The starting design was a 67-residue helical minibinder that laid its second and third helices against a DUF503 domain-containing protein from Chloroflexota. All the structures and outcomes here came from model predictions, not from experiments.

Target sequence: MIIGALELDLYLPEVRSLKEKRSVLKSLLARLRNTFNVAAAEVDKQDVWQSAVIGVATVTNSTRHADQIMNNAIHWIEDNYPQLMIVNHTSEIIS

Starting binder: NSKEKYEEFKKKFSGQDAEIALRQFKPWKKYLEKKKENGEITAEEVDENLIDFFEVMDEAIEKLLNQ

Modelled complex:
């Protein structure tokens, strides 16, 4: 069993309230789950307006497939959410 | 201005170190230009936001390189 784990540090320059941040993240997390069939959640900085840390996880039997999903998710975020910035991402294969 | 910041950023960071920032620059710029066309922000605000983009990314890359 292979688990791909991805952590994304996000900056949201337009957000001016926690309510705005939560609305953007709710949309992002739901679309990630539906598009890539992954688990997704906010995992840190819940009380910070313009910053967030989200986690993405996929379960597969192939390290190559896990890497593909995580890379595809990153590029998809960049293409579909230009209003936020990925300032850093880290990934891990757990097997 | 933001054009000068772009060129400075490219000189300071090369290749793989800057890739995540440079990939996101064009979509962010396009998004800001659309807001300007819609009257939501001014041309000056577009420029300021692009400068801020590079400052945020510069800091993030520096942190990774110095860990």
């Amino acid at each position: 069993m292979i688990i791909g784990a991805l952590e994304l540090d996000l900056y949201l320059p337009e957000v001016r309230s926690l309510k705005e941040k939560r609305s953007v993240l709710k949309s992002l997390l739901a679309r990630l789950r539906n598009t890539f069939n992954v688990a997704a959640a906010e995992v840190d900085k819940q009380d910070v307006w313009q910053s967030a840390v989200i986690g993405v996880a996929t379960v597969t039997n192939s390290t190559r497939h896990a890497d593909q999903i995580m890379n595809n998710a990153i590029h998809w975020i960049e293409d579909n959410y230009p209003q936020l910035m990925i300032v850093n991402h880290t990934s891990e294969i757990i097997s | 201005n933001s054009k000068e910041k772009y060129e400075e950023f490219k000189k300071k960071f090369s290749g793989q170190d800057a890739e995540i920032a440079l990939r996101q620059f064009k979509p962010w710029k396009k998004y800001l230009e659309k807001k300007k066309e819609n009257g939501e922000i001014t041309a000056e605000e577009v420029d300021e936001n692009l400068i801020d983009f590079f400052e945020v990314m510069d800091e993030a890359i520096e942190k990774l390189l110095n860990q």

On binder helix 2, Ile20 rested on target Ile86, Arg23 lay against target His75 and formed a salt bridge with Glu78, and Gln24 hydrogen-bonded to the target's Ile86 backbone. Farther along, the binder's Trp28, Tyr31 and Lys35 gathered at the target loops carrying Glu14 and Pro82. Helix 3 covered the target's strands, with Phe53 and Met57 on target Met85, Val56 on target Tyr11, and Leu64 on target Asn88. This design was the first lead.

## Mutant 1

Following Q24F, the target was predicted to be bound far worse than by the starting design. The mutant could not be placed reliably on the target. A phenyl ring cannot replace glutamine's hydrogen bond to the target's Ile86 backbone, which may have mattered in this sequence.

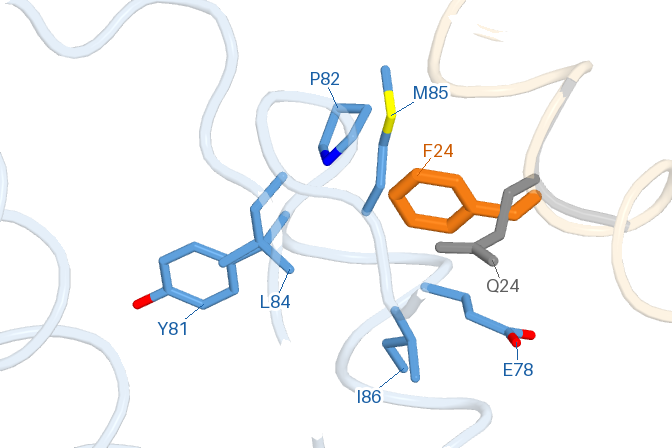
Q24F overlaid on the lead's pose, with the old side chain gray, the new one orange, and target residues including Glu78 and Ile86 blue. Throughout, dashed lines are the polar contacts of just the one model drawn; only those that persist from model to model count as bonds in the text.

## Mutant 2

Calculations indicated that P27M, K35H and F53Y together strongly disfavored complex formation. Pro27 had only grazed the target, while Lys35 had paired with target Glu14 and Phe53 had covered target Met85. No convincing complex emerged. Losing the charge pair was one plausible cause, though the three effects could not be separated.

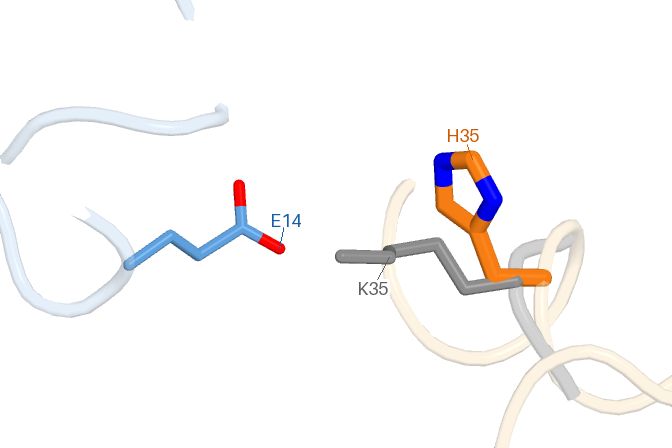
K35H overlaid on the lead's pose beside target Glu14.

## Mutant 3

Next came K35S, which was modelled as binding much more weakly than the current lead. Serine is short and neutral, so it could not keep the salt bridge to target Glu14. The binding mode became uncertain, suggesting that this charge pair helped anchor helix 2.

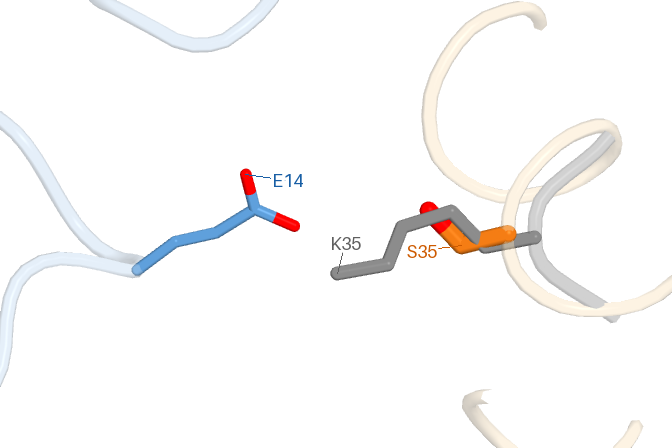
K35S superimposed on the lead's pose near target Glu14.

## Mutant 4

The Y31A mutant was a far weaker predicted binder than the current lead. Tyr31 had hydrogen-bonded to target Glu14 while its ring lay against target Pro82 and Gln83. Alanine can do neither job, which probably explains why the mutant had no well-defined position.

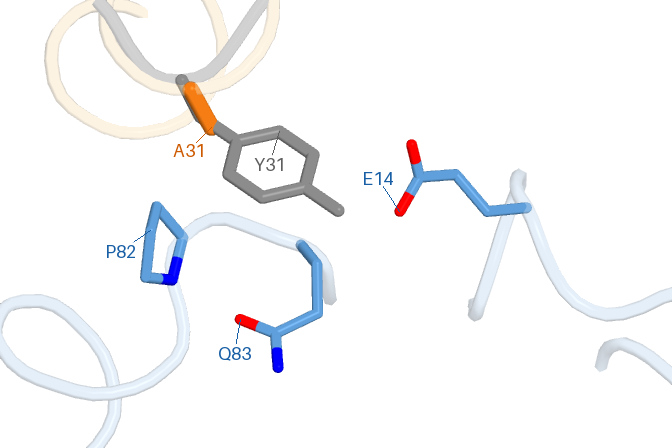
Y31A overlaid on the lead's pose with target Glu14, Pro82 and Gln83.

## Mutant 5

Against the current lead, I20V, Q24M and L64F were predicted to leave a much poorer binder. The first two altered residues touching target Ile86, removing a hydrogen bond partner, and the third put a ring where leucine had met target Asn88. Without a trustworthy complex, no single cause stood out.

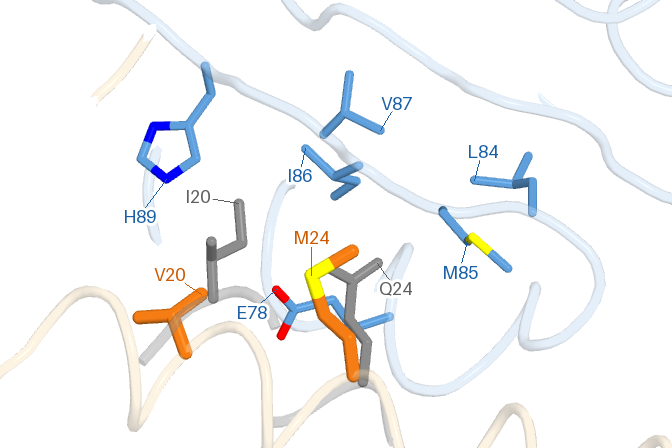
Q24M and I20V overlaid on the lead's pose around target Glu78, Ile86 and His89.

## Mutant 6

With I20T and A60L, the binder was expected to grip the target far worse. Threonine offered less nonpolar surface to target Ile86, and leucine added bulk where Ala60 had just brushed target Val87. Either could have hurt, but the placement was too uncertain to tell.

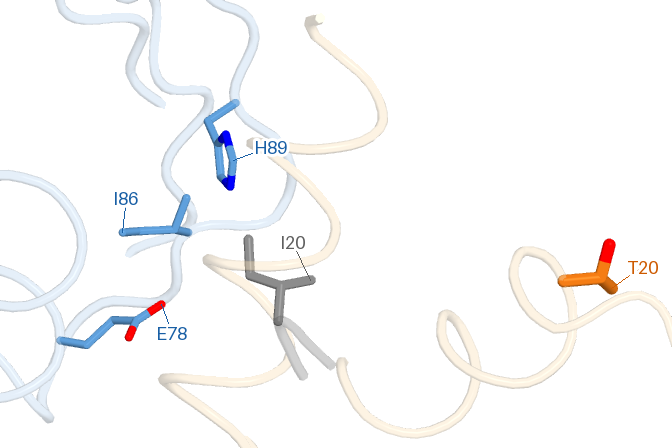
I20T superimposed on the lead's pose near target Glu78, Ile86 and His89.

## Mutant 7

After W28R, the target was predicted to be bound far better than by the current lead. Tryptophan had spread over target Pro13, Glu14, Pro82, Gln83 and Met85. Arginine instead formed a salt bridge with Glu14 and a hydrogen bond to the Pro82 backbone, so these loops apparently preferred a charged hydrogen bond donor to a broad ring. Binder Pro27 also settled against target Glu78, and Val56 against target Met85. This mutant became the lead.

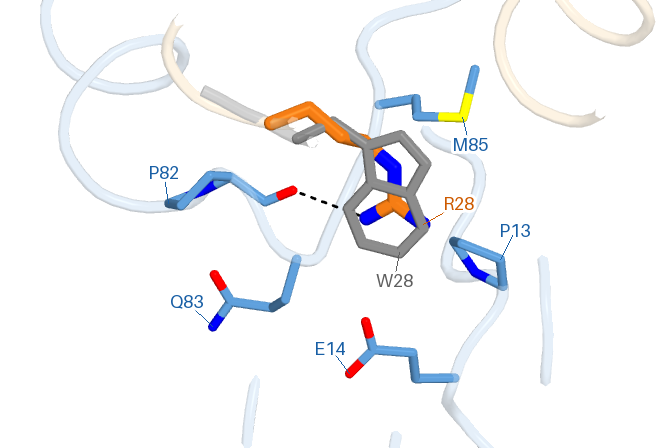
W28R among target Pro13, Glu14, Pro82, Gln83 and Met85.

## Mutant 8

In the calculations, Q24F with L64K favored complex formation, and the pair was carried forward. Phe24 gave up the bond to target Ile86 and lay on target Glu78, Pro82 and Met85. On helix 3, Lys64 replaced simple packing with hydrogen bonds to target Asn88 and the His89 backbone. Binder Gln16 and Asp17 also reached His89, while Ile20 left target Ile86. Lysine seemed the likelier contributor, since Q24F alone had fared badly, but that test had lacked Arg28.

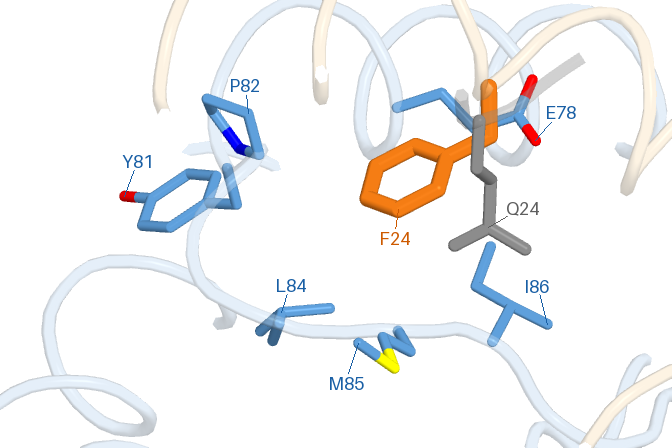
Q24F beside target Glu78, Pro82, Met85 and Ile86.

## Mutant 9

I20V and K35R were evaluated together, and computed binding was much weaker than the current lead's. Ile20 had been touching target Ile74 and His89, and Lys35 had been paired with target Glu14. Both mutations were conservative, yet no reliable complex resulted, and the contacts did not explain so large a loss.

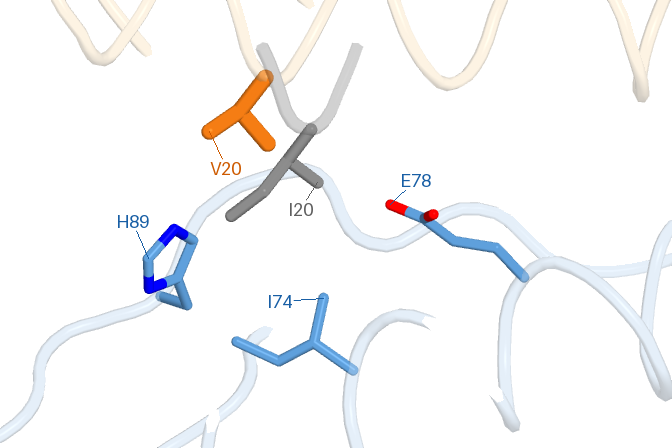
I20V near target Ile74, Glu78 and His89.

## Mutant 10

The I20S and P27N mutant was, by prediction, a far weaker binder than the current lead. Ser20 traded packing against target Ile74 and His89 for a hydrogen bond to Glu78. Asn27 bonded to target Asp79 and the Glu78 backbone, where proline had only packed. Meanwhile, binder Gln16 and Asp17 let go of target His89. These contacts alone did not account for the drop.

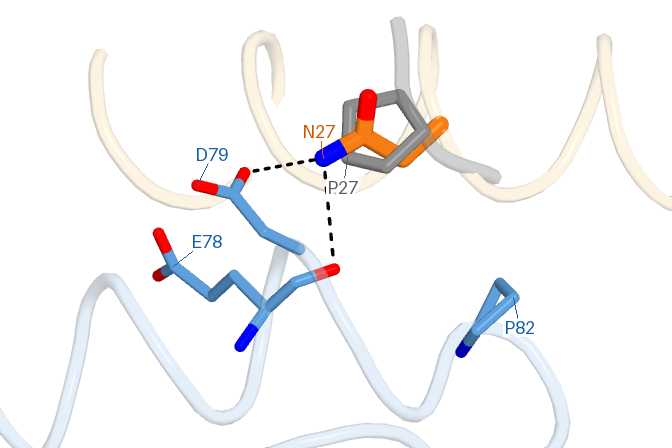
P27N beside target Glu78, Asp79 and Pro82.

## Mutant 11

Relative to the current lead, R28F was predicted to make a much poorer binder. Phenylalanine has no charge and could not donate arginine's hydrogen bond to the target's Pro82 backbone. The mutant found no dependable position, consistent with these loops preferring a polar partner here.

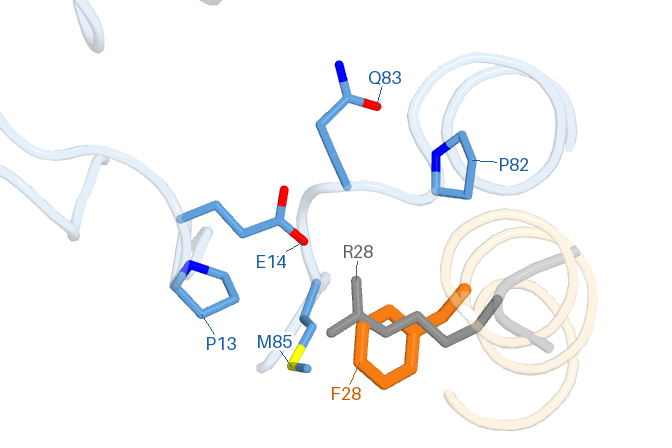
R28F overlaid on the lead's pose near target Glu14 and Pro82.

## Mutant 12

With F24Q and P27N, the modelled grip was about the same, and the lead did not change. Gln24 recovered its bond to the target's Ile86 backbone, and Asn27 again bonded to target Glu78 and Asp79. Binder Arg23 lost its salt bridge to Asp79, so gains and losses may have cancelled.

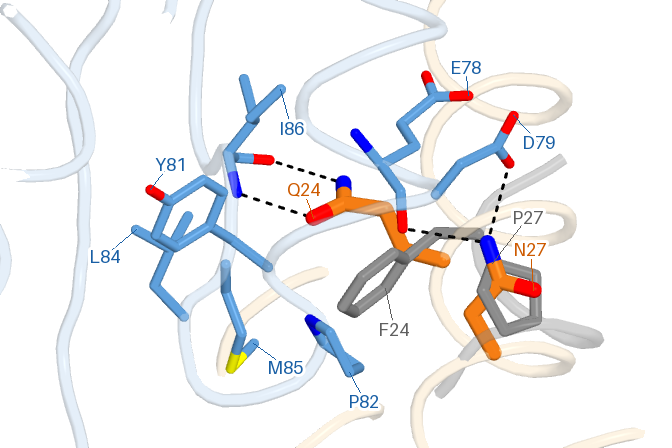
F24Q and P27N with target Glu78, Asp79, Met85 and Ile86.

## Mutant 13

Following D17H and F53I, the target was expected to be bound far worse than by the current lead. His17 bonded to target Asn88, whereas aspartate had bonded to His89, and Ile53 still touched target Met85. Binder Arg23 lost its links to target Asp79 and the His75 backbone. That rearrangement or the smaller side chain over Met85 could have been responsible.

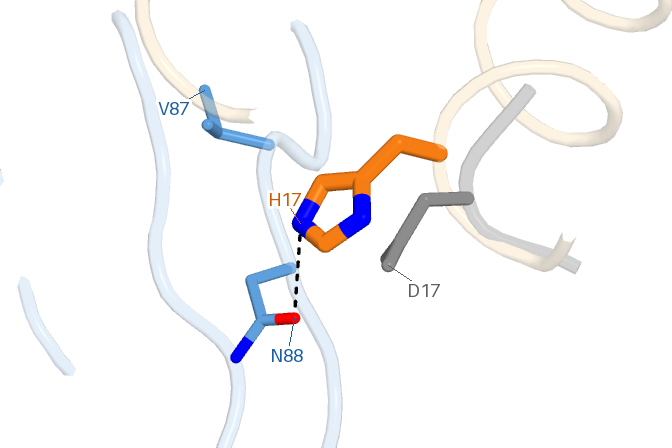
D17H near target Val87 and Asn88, with the old binder overlaid on the new pose.

## Mutant 14

Calculations indicated that R28W with A60Y strongly disfavored complex formation. Trp28 rested on target Pro13, Glu14 and Gln83 without arginine's bond to Pro82, and Tyr60, despite its size, still only skimmed target Val87. The binder shifted, and its Gln16 and Asp17 lost target His89. Either bulky residue might have driven the move.

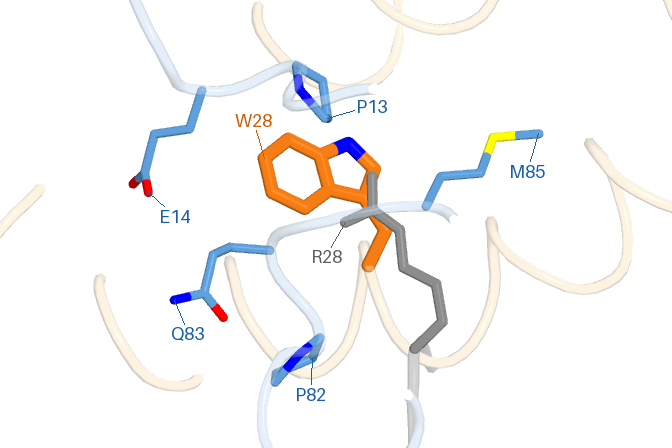
R28W among target Pro13, Glu14, Pro82 and Gln83.

## Mutant 15

R23S, F24H and K64S came next, with predicted binding much weaker than the current lead's. Serines were probably too short to replace Arg23 at target Glu78 and Asp79, or Lys64 at target Asn88 and His89. Histidine also made the ring facing target Pro82 and Met85 more polar. No clear binding mode remained.

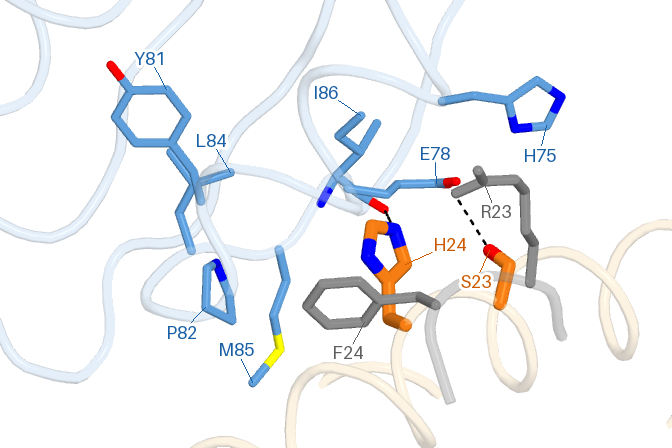
F24H and R23S near target His75, Glu78, Pro82 and Met85.

## Mutant 16

The R23K, F24Y and R28I mutant was computed to be a far weaker binder than the current lead. Lys23 kept the charge with fewer hydrogen bond donors, Tyr24 added a hydroxyl, and Ile28 could not bond to the target's Pro82 backbone. The structure was too uncertain to divide the blame.

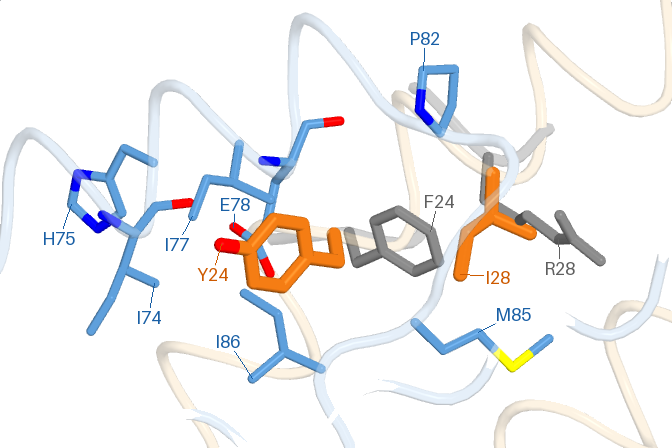
F24Y and R28I overlaid on the lead's pose near target Glu78, Pro82 and Met85.

## Mutant 17

Against the current lead, I20S, F24Q and P27N were predicted to give a better binder, which became the new lead. Three nonpolar side chains gave way to hydrogen bond donors: Ser20 bonded to target Glu78, Gln24 to the target's Ile86 backbone, and Asn27 to target Asp79 and the Glu78 backbone. Binder Gln16 and Asp17 again released target His89, so those contacts appeared dispensable.

This sequence differed from mutant 12 only by Ser20, and from mutant 10 only by Gln24, so each helped when the other two were present. Perhaps glutamine seated helix 2 in a way that let the neighboring hydrogen bonds pay off.

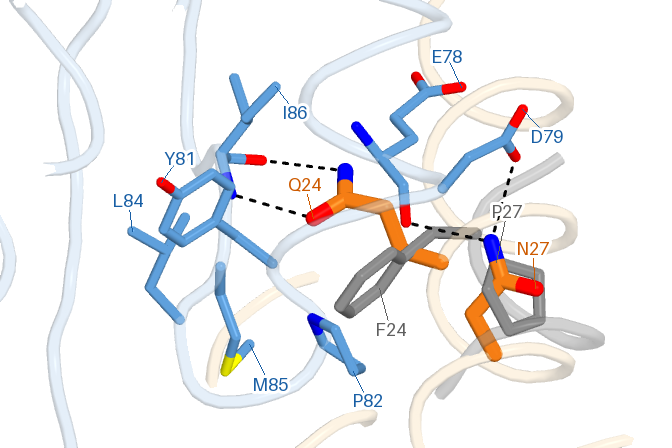
F24Q and P27N beside target Glu78, Asp79 and Ile86.

## Mutant 18

With Y6L, R28L and E37K, the binder's predicted grip was worse than the current lead's. Binder positions 6, on helix 1, and 37, on helix 2, made no lasting target contact before or after. Leu28 only brushed target Pro82, losing both the backbone bond there and the salt bridge to target Glu14. That was the likeliest cause, though effects on the binder's own fold remained possible.

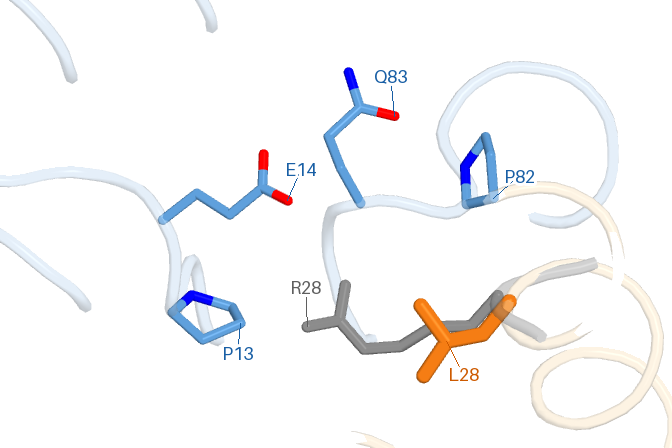
R28L near target Pro13, Glu14, Pro82 and Gln83.

## Mutant 19

After R23L and R28W, the target was predicted to be bound far worse than by the current lead. Leu23 lost the hydrogen bond to target His75 and the salt bridge to Glu78, while Trp28 exchanged arginine's polar bonds for packing. Binder Asn27 also lost target Asp79. Removing two positive charges probably left a poor match for this acidic surface.

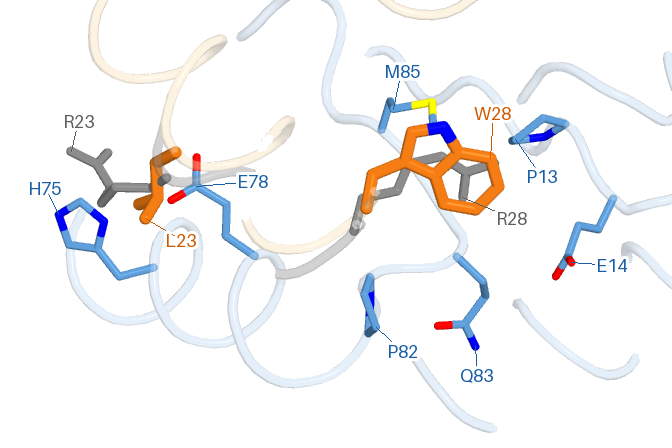
R28W and R23L with target Glu14, His75, Glu78 and Pro82.

## What the predictions favored

The best design overall was mutant 17, which differed from the start by I20S, P27N, W28R and L64K. It ranked far above the start, with a confidently predicted interface.

Final binder: NSKEKYEEFKKKFSGQDAESALRQFKNRKKYLEKKKENGEITAEEVDENLIDFFEVMDEAIEKKLNQ

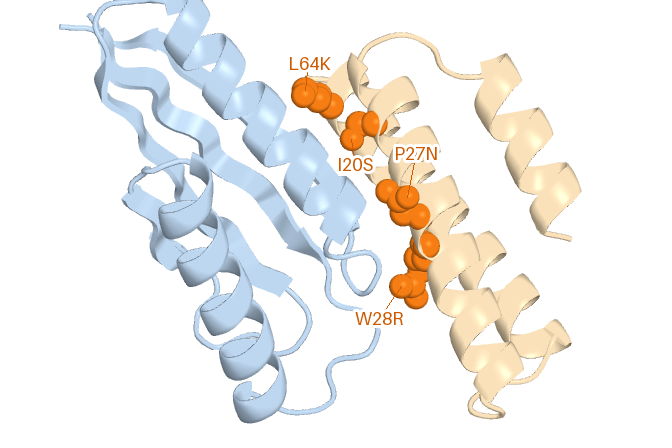
The final complex, with the target pale blue, the binder pale orange, and side chains that differ from the start as orange spheres.

The predictions favored a polar, positively charged face on binder helix 2. Opposite the target helix bearing His75, Glu78 and Asp79, that meant Arg23 plus the donors Ser20, Gln24 and Asn27, taken as a set, with Gln24 also reaching the target's Ile86 backbone. At the target's Glu14 and Pro82 loops it meant Arg28, Tyr31 and Lys35, each supported by a single mutation.

On helix 3, the best design kept nonpolar Phe53, Val56, Met57 and Ala60 over target Tyr11, Met85 and Val87, with Lys64 bonding to target Asn88 and His89. None of these binder positions was tested alone, so that advice is less certain.

The predictions argued against aromatic or aliphatic residues at binder position 28, shortening Tyr31 or Lys35, and combining Phe24 with both Ser20 and Asn27. Replacing Arg23 or enlarging Ala60 also looked best avoided, although both were tried only alongside other mutations.